# A minibinder against RecX: reading the interface one side chain at a time

The target was the regulatory protein RecX from Eubacteriales, a member of a family known for modulating the recombinase RecA. The site ran across several helices and their connecting loops. One part was largely acidic, with Glu19, Asp23, Glu29 and Asp37 around the exposed side chains of Tyr30 and Met33. The other mixed the charges of Glu77, Arg80 and Glu81 with the nonpolar surfaces of Tyr74 and Ile83.

The target sequence: MDAALGYLGYRARTVREVERYLDEKQYGEYEIMQVIDRLAELGLVNDTAFAEEFVASRLRTKPVSRRHLREQLYAHELPREVIDEALSTITDETERANALEVAKKYAEQFASLPREEREQRVTKRVLARGFSYETVKNAMAELSLTASAEDGDAEETEIW

The starting binder, 89 residues long: DPESEEFVAVLRRLKRYLTRTVRQAMAELAKAPPGDSTPGVRYDRRQIRVARRRFERRIAEVARSDREGAPELLRELRAEYFELFGEPV

A model of the two together, with the target as the first chain:
């Protein structure tokens, strides 16, 4: 019990991360199960809560695609069912909205660039967030349509 | 013997968990394109590798045990291991 509490004191951990730590400390499976059950009872370990907060935190601060989130969750040794459940609330519509939000953010950051280079840089950055080519293409089309309706024929940066 | 009953119950619970994990990972790998090393493929291969090692370690633990019910549990674990991996331990 004390070894597990020390391990948890550094950051949130998954059940498997705690199990592996205790196994490395030579505890038997029965002892490990007792510790895990007690930690879960005390609310100190919870894979569902871990995955939900991980997803929420990433989407709040730096949106990425469902696929990218899944890949990040793989690294935490979570069961497949827990990963699938945590990602289940991200609809295709939410995915598209997140891609558009990222595209708008980068378009603002590259506002000083010529339109063609700006679009290339934004596209590259949104793809790097793990969104599919189709999703990025649609987000760029929505962004261009909005910009065209507001700005007319002039380039964003008119040199005189 | 309550302690031995709980030991057997814990190991049976682990057996079911590891079996499900291996079967899910194998099913996902069967769907995967013939790519070299996507994160999903690496995850599923690791799941199988880790589960196989855990099976082997637990079989060794039970084989050393003199607890009531351990011989039958050992047979169950060895049978499931063979069912999953096609090899005896």
């Amino acid at each position: 019990m004390d070894a597990a509490l020390g391990y948890l004191g550094y950051r949130a951990r998954t059940v498997r991360e705690v199990e592996r730590y205790l196994d490395e400390k030579q505890y038997g499976e029965y002892e490990i199960m007792q510790v895990i059950d007690r930690l879960a009872e005390l609310g100190l370990v919870n894979d569902t809560a871990f995955a939900e907060e991980f997803v929420a935190s990433r989407l709040r601060t730096k949106p990425v695609s469902r696929r990218h989130l899944r890949e990040q969750l793989y690294a935490h040794e979570l069961p497949r069912e827990v990963i699938d459940e945590a990602l289940s609330t991200i609809t295709d519509e939410t995915e598209r909205a997140n891609a558009l939000e990222v595209a708008k953010k980068y378009a603002e950051q590259f506002a000083s660039l010529p339109r063609e280079e700006r679009e290339q840089r934004v596209t590259k950055r949104v793809l790097a967030r793990g969104f599919s080519y189709e999703t990025v293409k649609n987000a760029m089309a929505e962004l261009s349509l909005t910009a065209s309706a507001e700005d007319g024929d002039a380039e964003e940066t008119e040199i005189w | 013997d309550p302690e031995s009953e709980e030991f057997v119950a814990v190991l049976r619970r682990l057996k079911r968990y590891l079996t499900r994990t291996v079967r899910q990972a194998m099913a996902e790998l069967a769907k995967a394109p013939p790519g070299d090393s996507t994160p999903g493929v690496r995850y599923d291969r690791r799941q199988i590798r880790v589960a196989r090692r855990r099976f082997e370690r637990r079989i060794a633990e039970v084989a050393r045990s003199d607890r009531e019910g351990a011989p039958e549990l050992l047979r169950e674990l060895r049978a499931e291991y063979f069912e999953l991996f096609g090899e005896p331990v």

This binder met RecX with its first two helices. Each candidate carried one or more swaps in the binder and was compared with the best design so far, called the template. All structures and outcomes here were computed, and none was measured in an assay.

## Helix 3 and the rim of the acidic patch

The first candidate carried Leu74→Ala and, computationally, bound far less favorably than the template. The binder's Leu74 sat in helix 3 with no steady contact to RecX, yet without it the complex could not be placed with confidence. The leucine may have supported the binder's own fold, something alanine would be too small to do.

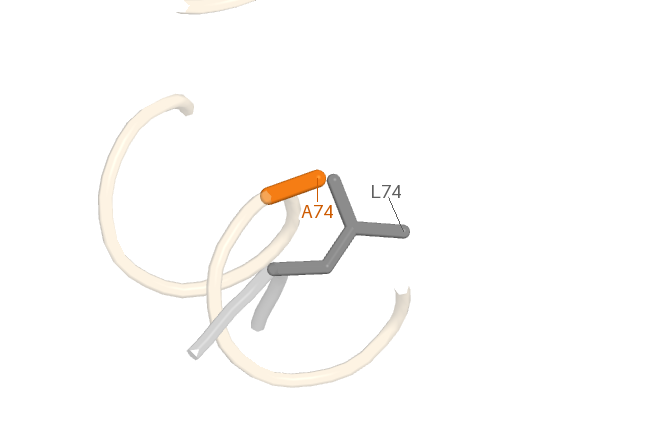
Leu74→Ala on the template's pose, with the old side chain gray and the new one orange; target residues, blue in these close-ups, are too distant to appear. The close-ups each come from a single predicted structure, whose polar contacts are dashed; the text goes by what most predictions agree on, which may be fewer bonds.

With Arg57→Asn, in helix 2, predicted binding held about level. The arginine had formed a salt bridge with the target's Asp23, whereas the shorter, neutral asparagine lay against the target's Glu29 and hydrogen-bonded to it. One polar contact apparently paid for the other, and the template stayed as it was.

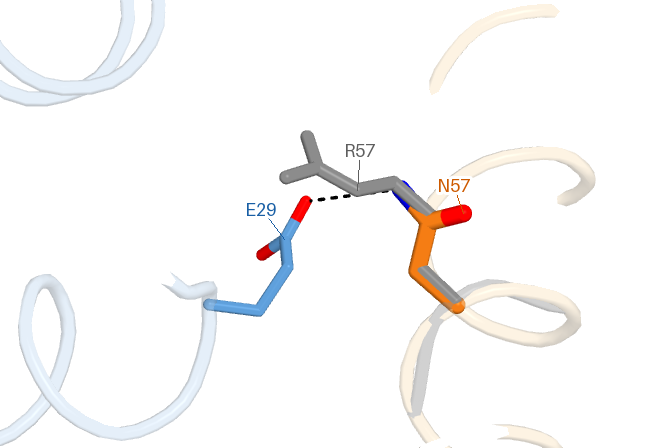
Arg57→Asn near the target's Glu29, with the old binder overlaid on the new pose.

The pairing of Val10→Thr with Leu74→Ala was classed as strongly affinity-reducing in the prediction. Val10, in helix 1, had rested on the target's Tyr30 and Met33, and the candidate had no reliable pose. Since Leu74→Ala had done as much alone, this said little about threonine.

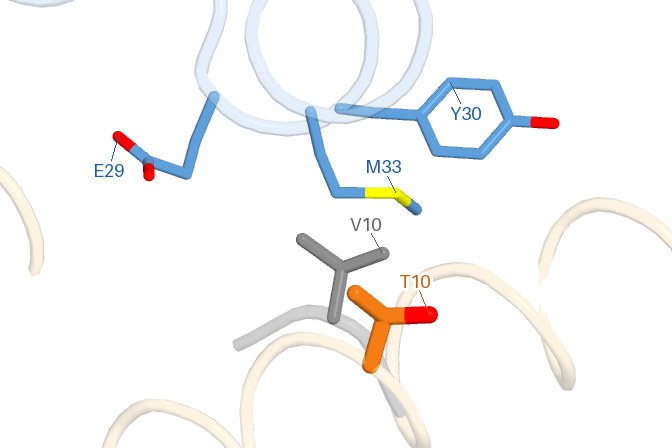
Val10→Thr on the template's pose, beside the target's Glu29, Tyr30 and Met33.

Per the model, Arg57→His probably left recognition of RecX intact. Histidine only grazed the target's Asp23 and Glu29, so the salt bridge was gone without an evident replacement. That bridge seemed dispensable in the starting design, though dropping it gave no reason to change templates.

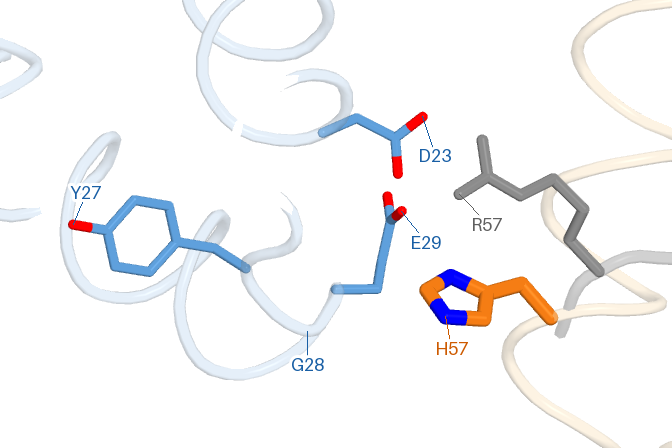
Arg57→His among the target's Asp23, Tyr27, Gly28 and Glu29.

The binder carrying Val10→Thr and Arg57→Lys was computed to bind much less well than the template. No trustworthy pose emerged to show what became of the packing on the target's Tyr30 and Met33 or the bridge to its Asp23. Both swaps were conservative, threonine keeping valine's shape and lysine keeping arginine's charge, and the contacts did not explain so large a loss.

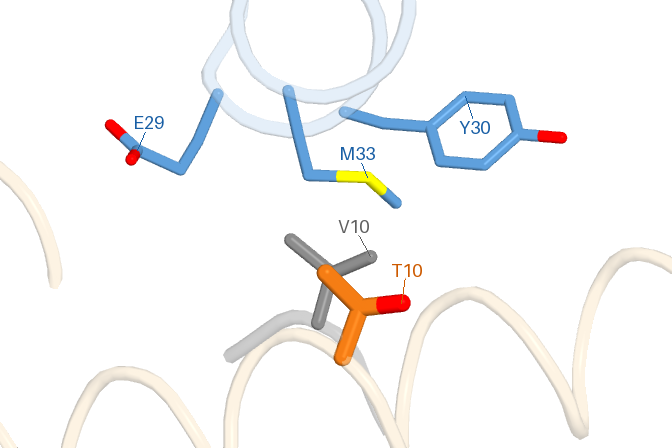
Val10→Thr overlaid on the template's pose, with the target's Glu29, Tyr30 and Met33.

## Around the perimeter of the site

For Arg13→Lys, Gln24→Glu and Val50→His together, predicted binding worsened sharply, and the docking became uncertain. In helix 1, Arg13 had paired with the target's Asp37 and Gln24 had hydrogen-bonded to its Glu81, while Val50 in helix 2 had just brushed its Arg16. A new carboxylate facing Glu81 was a plausible liability, but the three effects could not be separated.

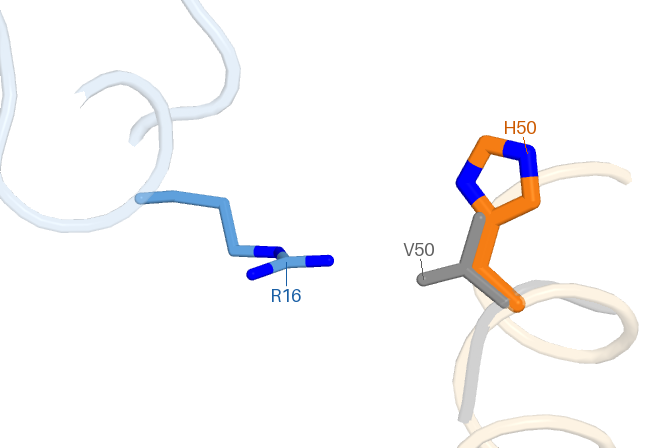
Val50→His on the template's pose, next to the target's Arg16.

Arg75→Ala came out as affinity-neutral in the calculation and was not kept. Neither side chain made steady contact with RecX from helix 3. Unlike its neighbor Leu74, the binder's Arg75 could evidently be trimmed, as one might expect of a residue facing solvent.

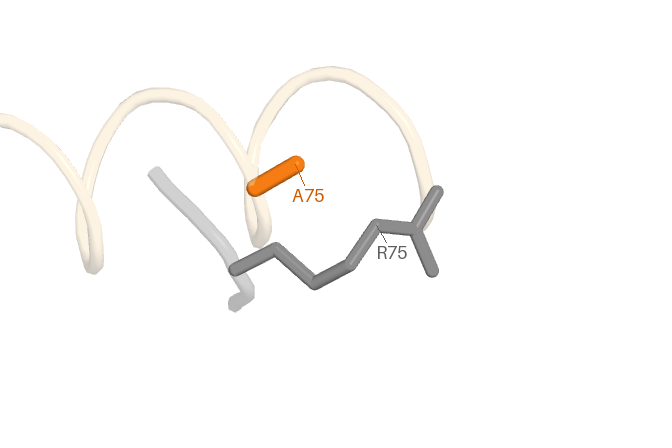
Arg75→Ala, with no target residue near enough to be drawn.

According to the model, Tyr43→Asp probably impaired recognition severely. From helix 2, the tyrosine had packed against the target's Tyr74 and Ile83 and hydrogen-bonded to the backbone of its Leu78 and Arg80. Aspartate lacked the ring and the reach, and would have brought a charge to a nonpolar surface. With this single swap no convincing pose remained, which suggested that Tyr43 was an anchor.

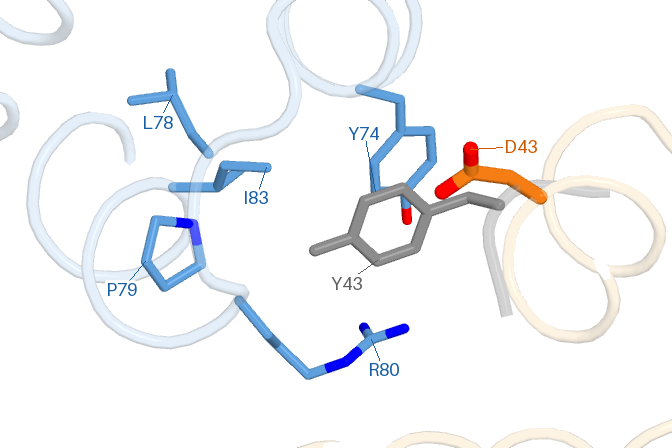
Tyr43→Asp on the template's pose, with the target's Tyr74, Leu78, Pro79, Arg80 and Ile83.

## Helices 1 and 2 across the face of RecX

A candidate combining Glu6→Pro, Val10→Thr and Arg53→His bound more favorably in the computation and became the template. Glu6 had packed on the target's Tyr30 and hydrogen-bonded to it, but proline hardly reached the ring. Thr10 kept valine's contacts with the target's Tyr30 and Met33, and position 53 in helix 2 had no steady partner before or after. The binder's Arg58 also lost its salt bridge to the target's Glu29.

These contacts did not account for the gain, and no single swap could be credited. Threonine had now appeared in both weaker and stronger predicted binders, so its effect seemed to depend on its company.

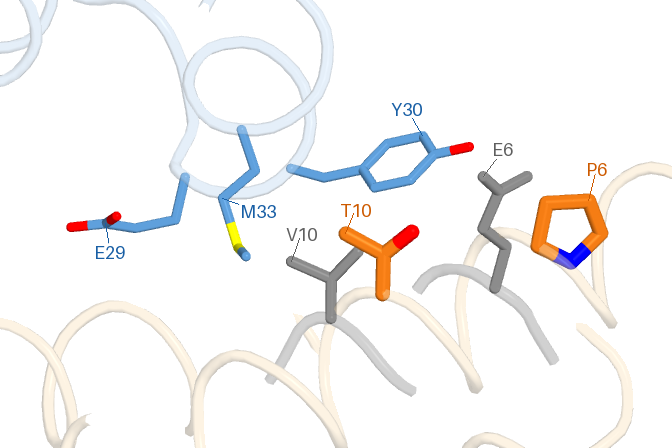
Val10→Thr and Glu6→Pro near the target's Glu29, Tyr30 and Met33.

With Arg13→Glu, Asp44→Met and Arg57→Glu, predicted binding fell a long way, leaving no dependable pose. Arg13 had bridged to the target's Asp37, and Asp44 in helix 2 to its Arg80. In this template Arg57 reached both Asp23 and Glu29 of the target, as well as the backbone of its Tyr27. The swaps removed all those ion pairs and aimed two carboxylates at acidic surface, a likely explanation, though the blame could not be apportioned.

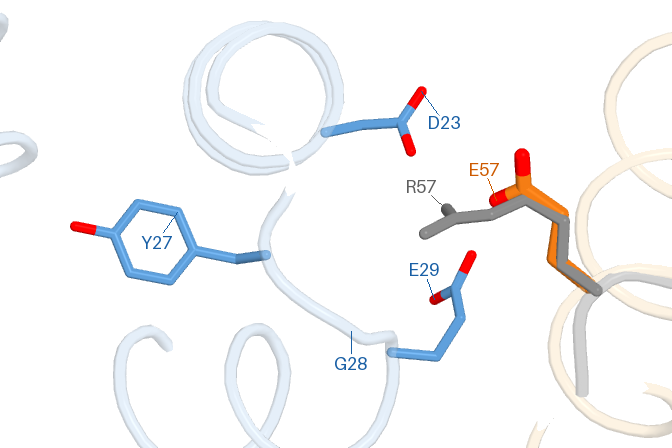
Arg57→Glu on the template's pose, facing the target's Asp23, Tyr27, Gly28 and Glu29.

The double swap Gln47→Met and Glu80→Arg was predicted to be affinity-neutral and was set aside. Gln47, in helix 2, had lacked a steady partner, and methionine made only glancing contact with the target's Glu77 and Leu78. The binder's position 80, in helix 3, stayed clear of the interface with either charge.

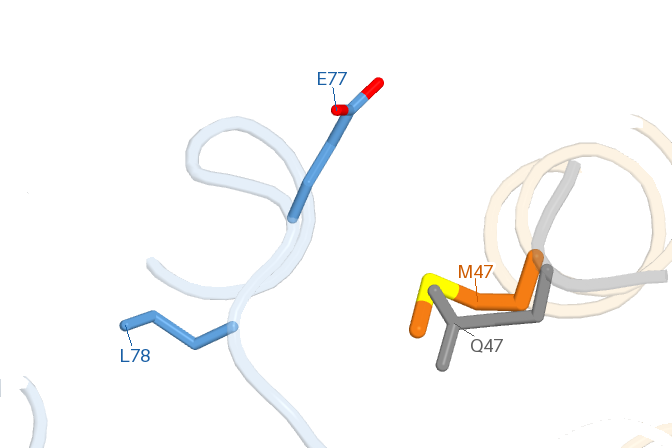
Gln47→Met beside the target's Glu77 and Leu78.

Per the model, Gln47→Met together with Arg57→Lys probably enhanced recognition, and both passed into the template. Met47 again just skimmed the target's Glu77 and Leu78. Lysine kept arginine's bridges to the target's Asp23 and Glu29 and its bond to the Tyr27 backbone, and added packing on Gly28. Elsewhere, the binder's Leu11 settled on the target's Glu29 and its Val50 on Arg16, while its Arg54 no longer lay close to that like-charged Arg16.

A small reseating of the binder may have been responsible. The previous candidate made Met47 alone an unlikely cause, but lysine had not been isolated either, and it had earlier been part of a much poorer pairing.

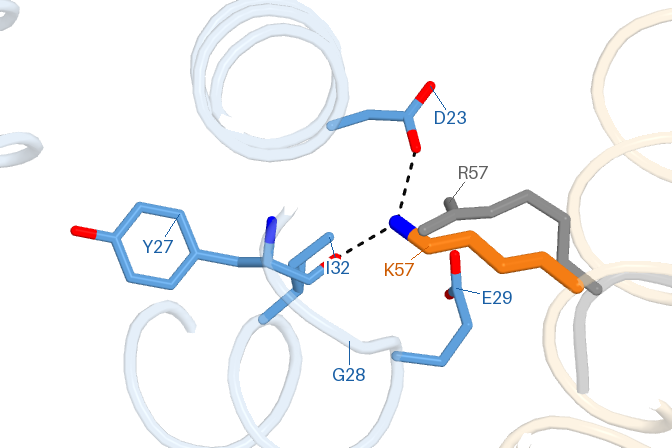
Arg57→Lys with the target's Asp23, Tyr27, Gly28, Glu29 and Ile32.

## The surface around the target's Glu29 and Tyr30

Computationally, the binder carrying Arg58→Ala bound far more favorably, and it became the template. This helix 2 arginine had already lost its salt bridge and merely packed on the target's Glu29, as alanine continued to do. The binder's Arg13 gained packing on the target's Met33, while its Glu61 stopped packing on Glu29. With Arg54 and Lys57 of the binder already serving that carboxylate, a third positive charge was perhaps surplus, and removing it may have let the helices seat better.

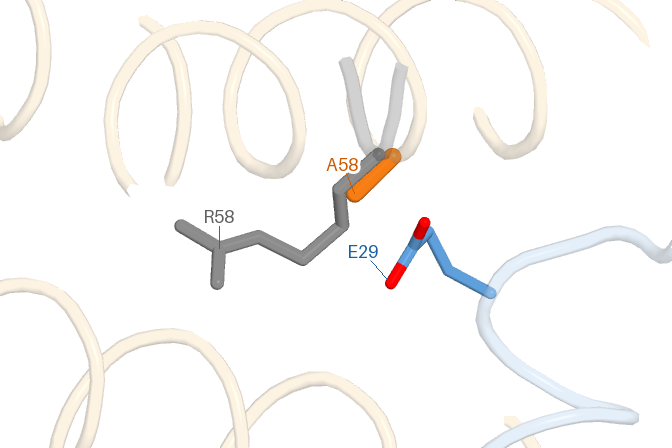
Arg58→Ala next to the target's Glu29.

For Thr10→Val, Lys57→Arg and Ala58→Met, predicted binding held, and the template was retained. Valine covered the target's Tyr30 and Met33 as threonine had. Arginine kept both salt bridges and the backbone bond, and methionine lay on the target's Glu29, although the binder's Arg54 again came near the target's Arg16. That a long neutral side chain was tolerated at 58 suggested that arginine's drawback there had been charge more than bulk.

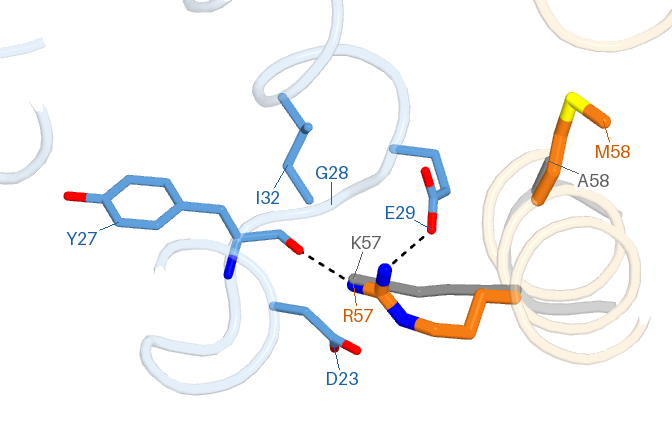
Lys57→Arg and Ala58→Met with the target's Asp23, Tyr27, Gly28, Glu29 and Ile32.

Pro6→Ile was classed by the prediction as affinity-neutral and was not adopted. Isoleucine packed properly on the target's Tyr30, which proline had only grazed, but the binder's Arg54 once more approached the target's Arg16. Either the two effects canceled or extra packing near the start of helix 1 counted for little.

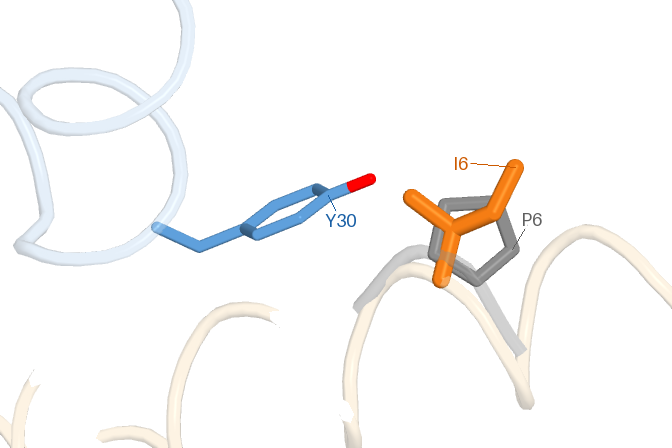
Pro6→Ile beside the target's Tyr30.

The model indicated that Leu11→Phe, Arg20→Lys and Arg54→Tyr probably impaired recognition heavily, and it offered no credible pose. In the binder's helix 1, Leu11 had packed on the target's Glu29 and Tyr30, and Arg20 had paired with its Glu81. Arg54 had bridged the target's Glu19 and Glu29, which a neutral tyrosine could not do. Lost ion pairs and crowding by two new rings were both plausible causes, and neither was tested alone.

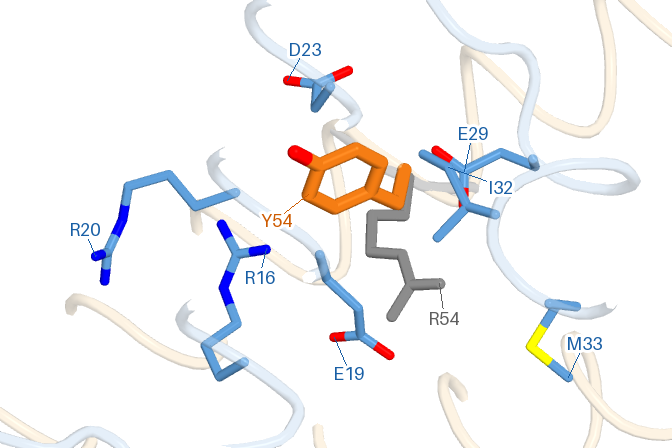
Arg54→Tyr on the template's pose, with target residues including Arg16, Glu19, Asp23 and Glu29.

With Leu11→Asp and Glu61→Leu, the candidate was computed to bind far less favorably than the template. Asp11 gave up leucine's packing on the target's Glu29 and barely reached its Tyr30. In helix 2, Leu61 still lay on the target's Gly28 but could not make glutamate's hydrogen bonds to the backbone of Glu29 and Tyr30. The binder's Lys57 and Ala58 also lost their packing on Gly28 and Glu29, respectively. Both swaps seemed mismatched, one adding an acid beside an acid and the other leaving backbone groups unpartnered.

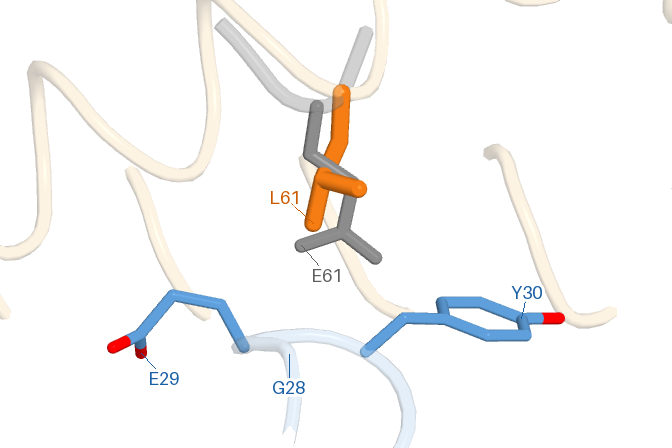
Glu61→Leu against the target's Gly28, Glu29 and Tyr30.

With Thr10→Val, Lys15→Leu and Lys57→Arg, predicted binding was essentially unchanged, and so the template stood. Valine again lay on the target's Tyr30 and Met33, and position 15 in helix 1 had no steady contact either way. Arginine preserved lysine's polar contacts while packing on the target's Asp23 in place of Gly28. In this background, positions 10 and 57 each appeared to accept either residue.

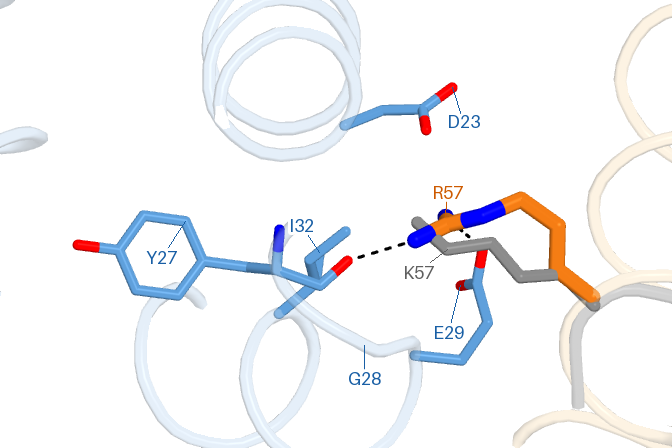
Lys57→Arg among the target's Asp23, Tyr27, Gly28, Glu29 and Ile32.

## What RecX asked of a binder

The best design carried Glu6→Pro, Val10→Thr, Gln47→Met, Arg53→His, Arg57→Lys and Arg58→Ala. It was predicted to bind far better than the starting binder, with a confidently modelled interface.

Its sequence: DPESEPFVATLRRLKRYLTRTVRQAMAELAKAPPGDSTPGVRYDRRMIRVARHRFEKAIAEVARSDREGAPELLRELRAEYFELFGEPV

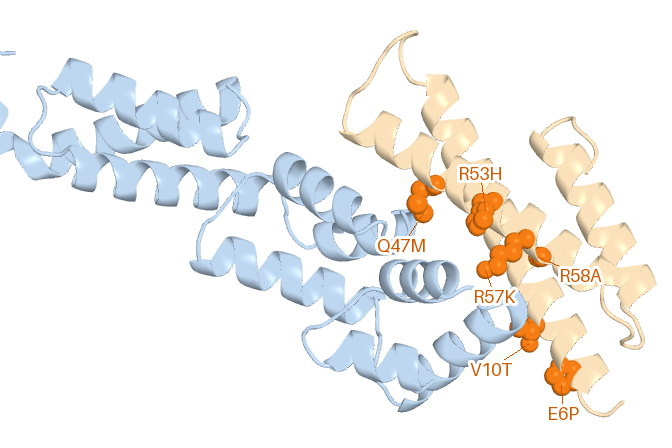
The final complex, with RecX pale blue, the binder pale orange and side chains that differ from the start as orange spheres.

At one end of the site, the predictions favored a tyrosine at binder position 43, its ring on the target's Tyr74 and Ile83 and its hydroxyl available to the loop backbone. Around it, the binder's Asp44, Arg46 and Arg20 paired with the target's Arg80, Glu77 and Glu81, though none was tested singly.

Over the target's Glu29, Tyr30 and Met33, they favored compact, uncharged packing from helix 1, with threonine or valine at 10 and leucine at 11, backed by Phe7 and Leu14. The surrounding acids were met by the binder's Arg13 at Asp37, Arg54 at Glu19 and Glu29, and lysine or arginine at 57 between Asp23 and Glu29. The binder's His53 ended up hydrogen-bonded to Asp23, and its Glu61 held the backbone of Glu29 and Tyr30.

More positive charge was not always favored, since the largest predicted gain came from making binder position 58 neutral. The clearest things to avoid were aspartate at 43 and alanine in place of the binder's Leu74, even though that leucine lay outside the interface. On the weaker evidence of combined swaps, the predictions also argued against acids at 11, 13, 24 or 57, aromatic rings at 11 or 54, and nonpolar residues at 44 or 61.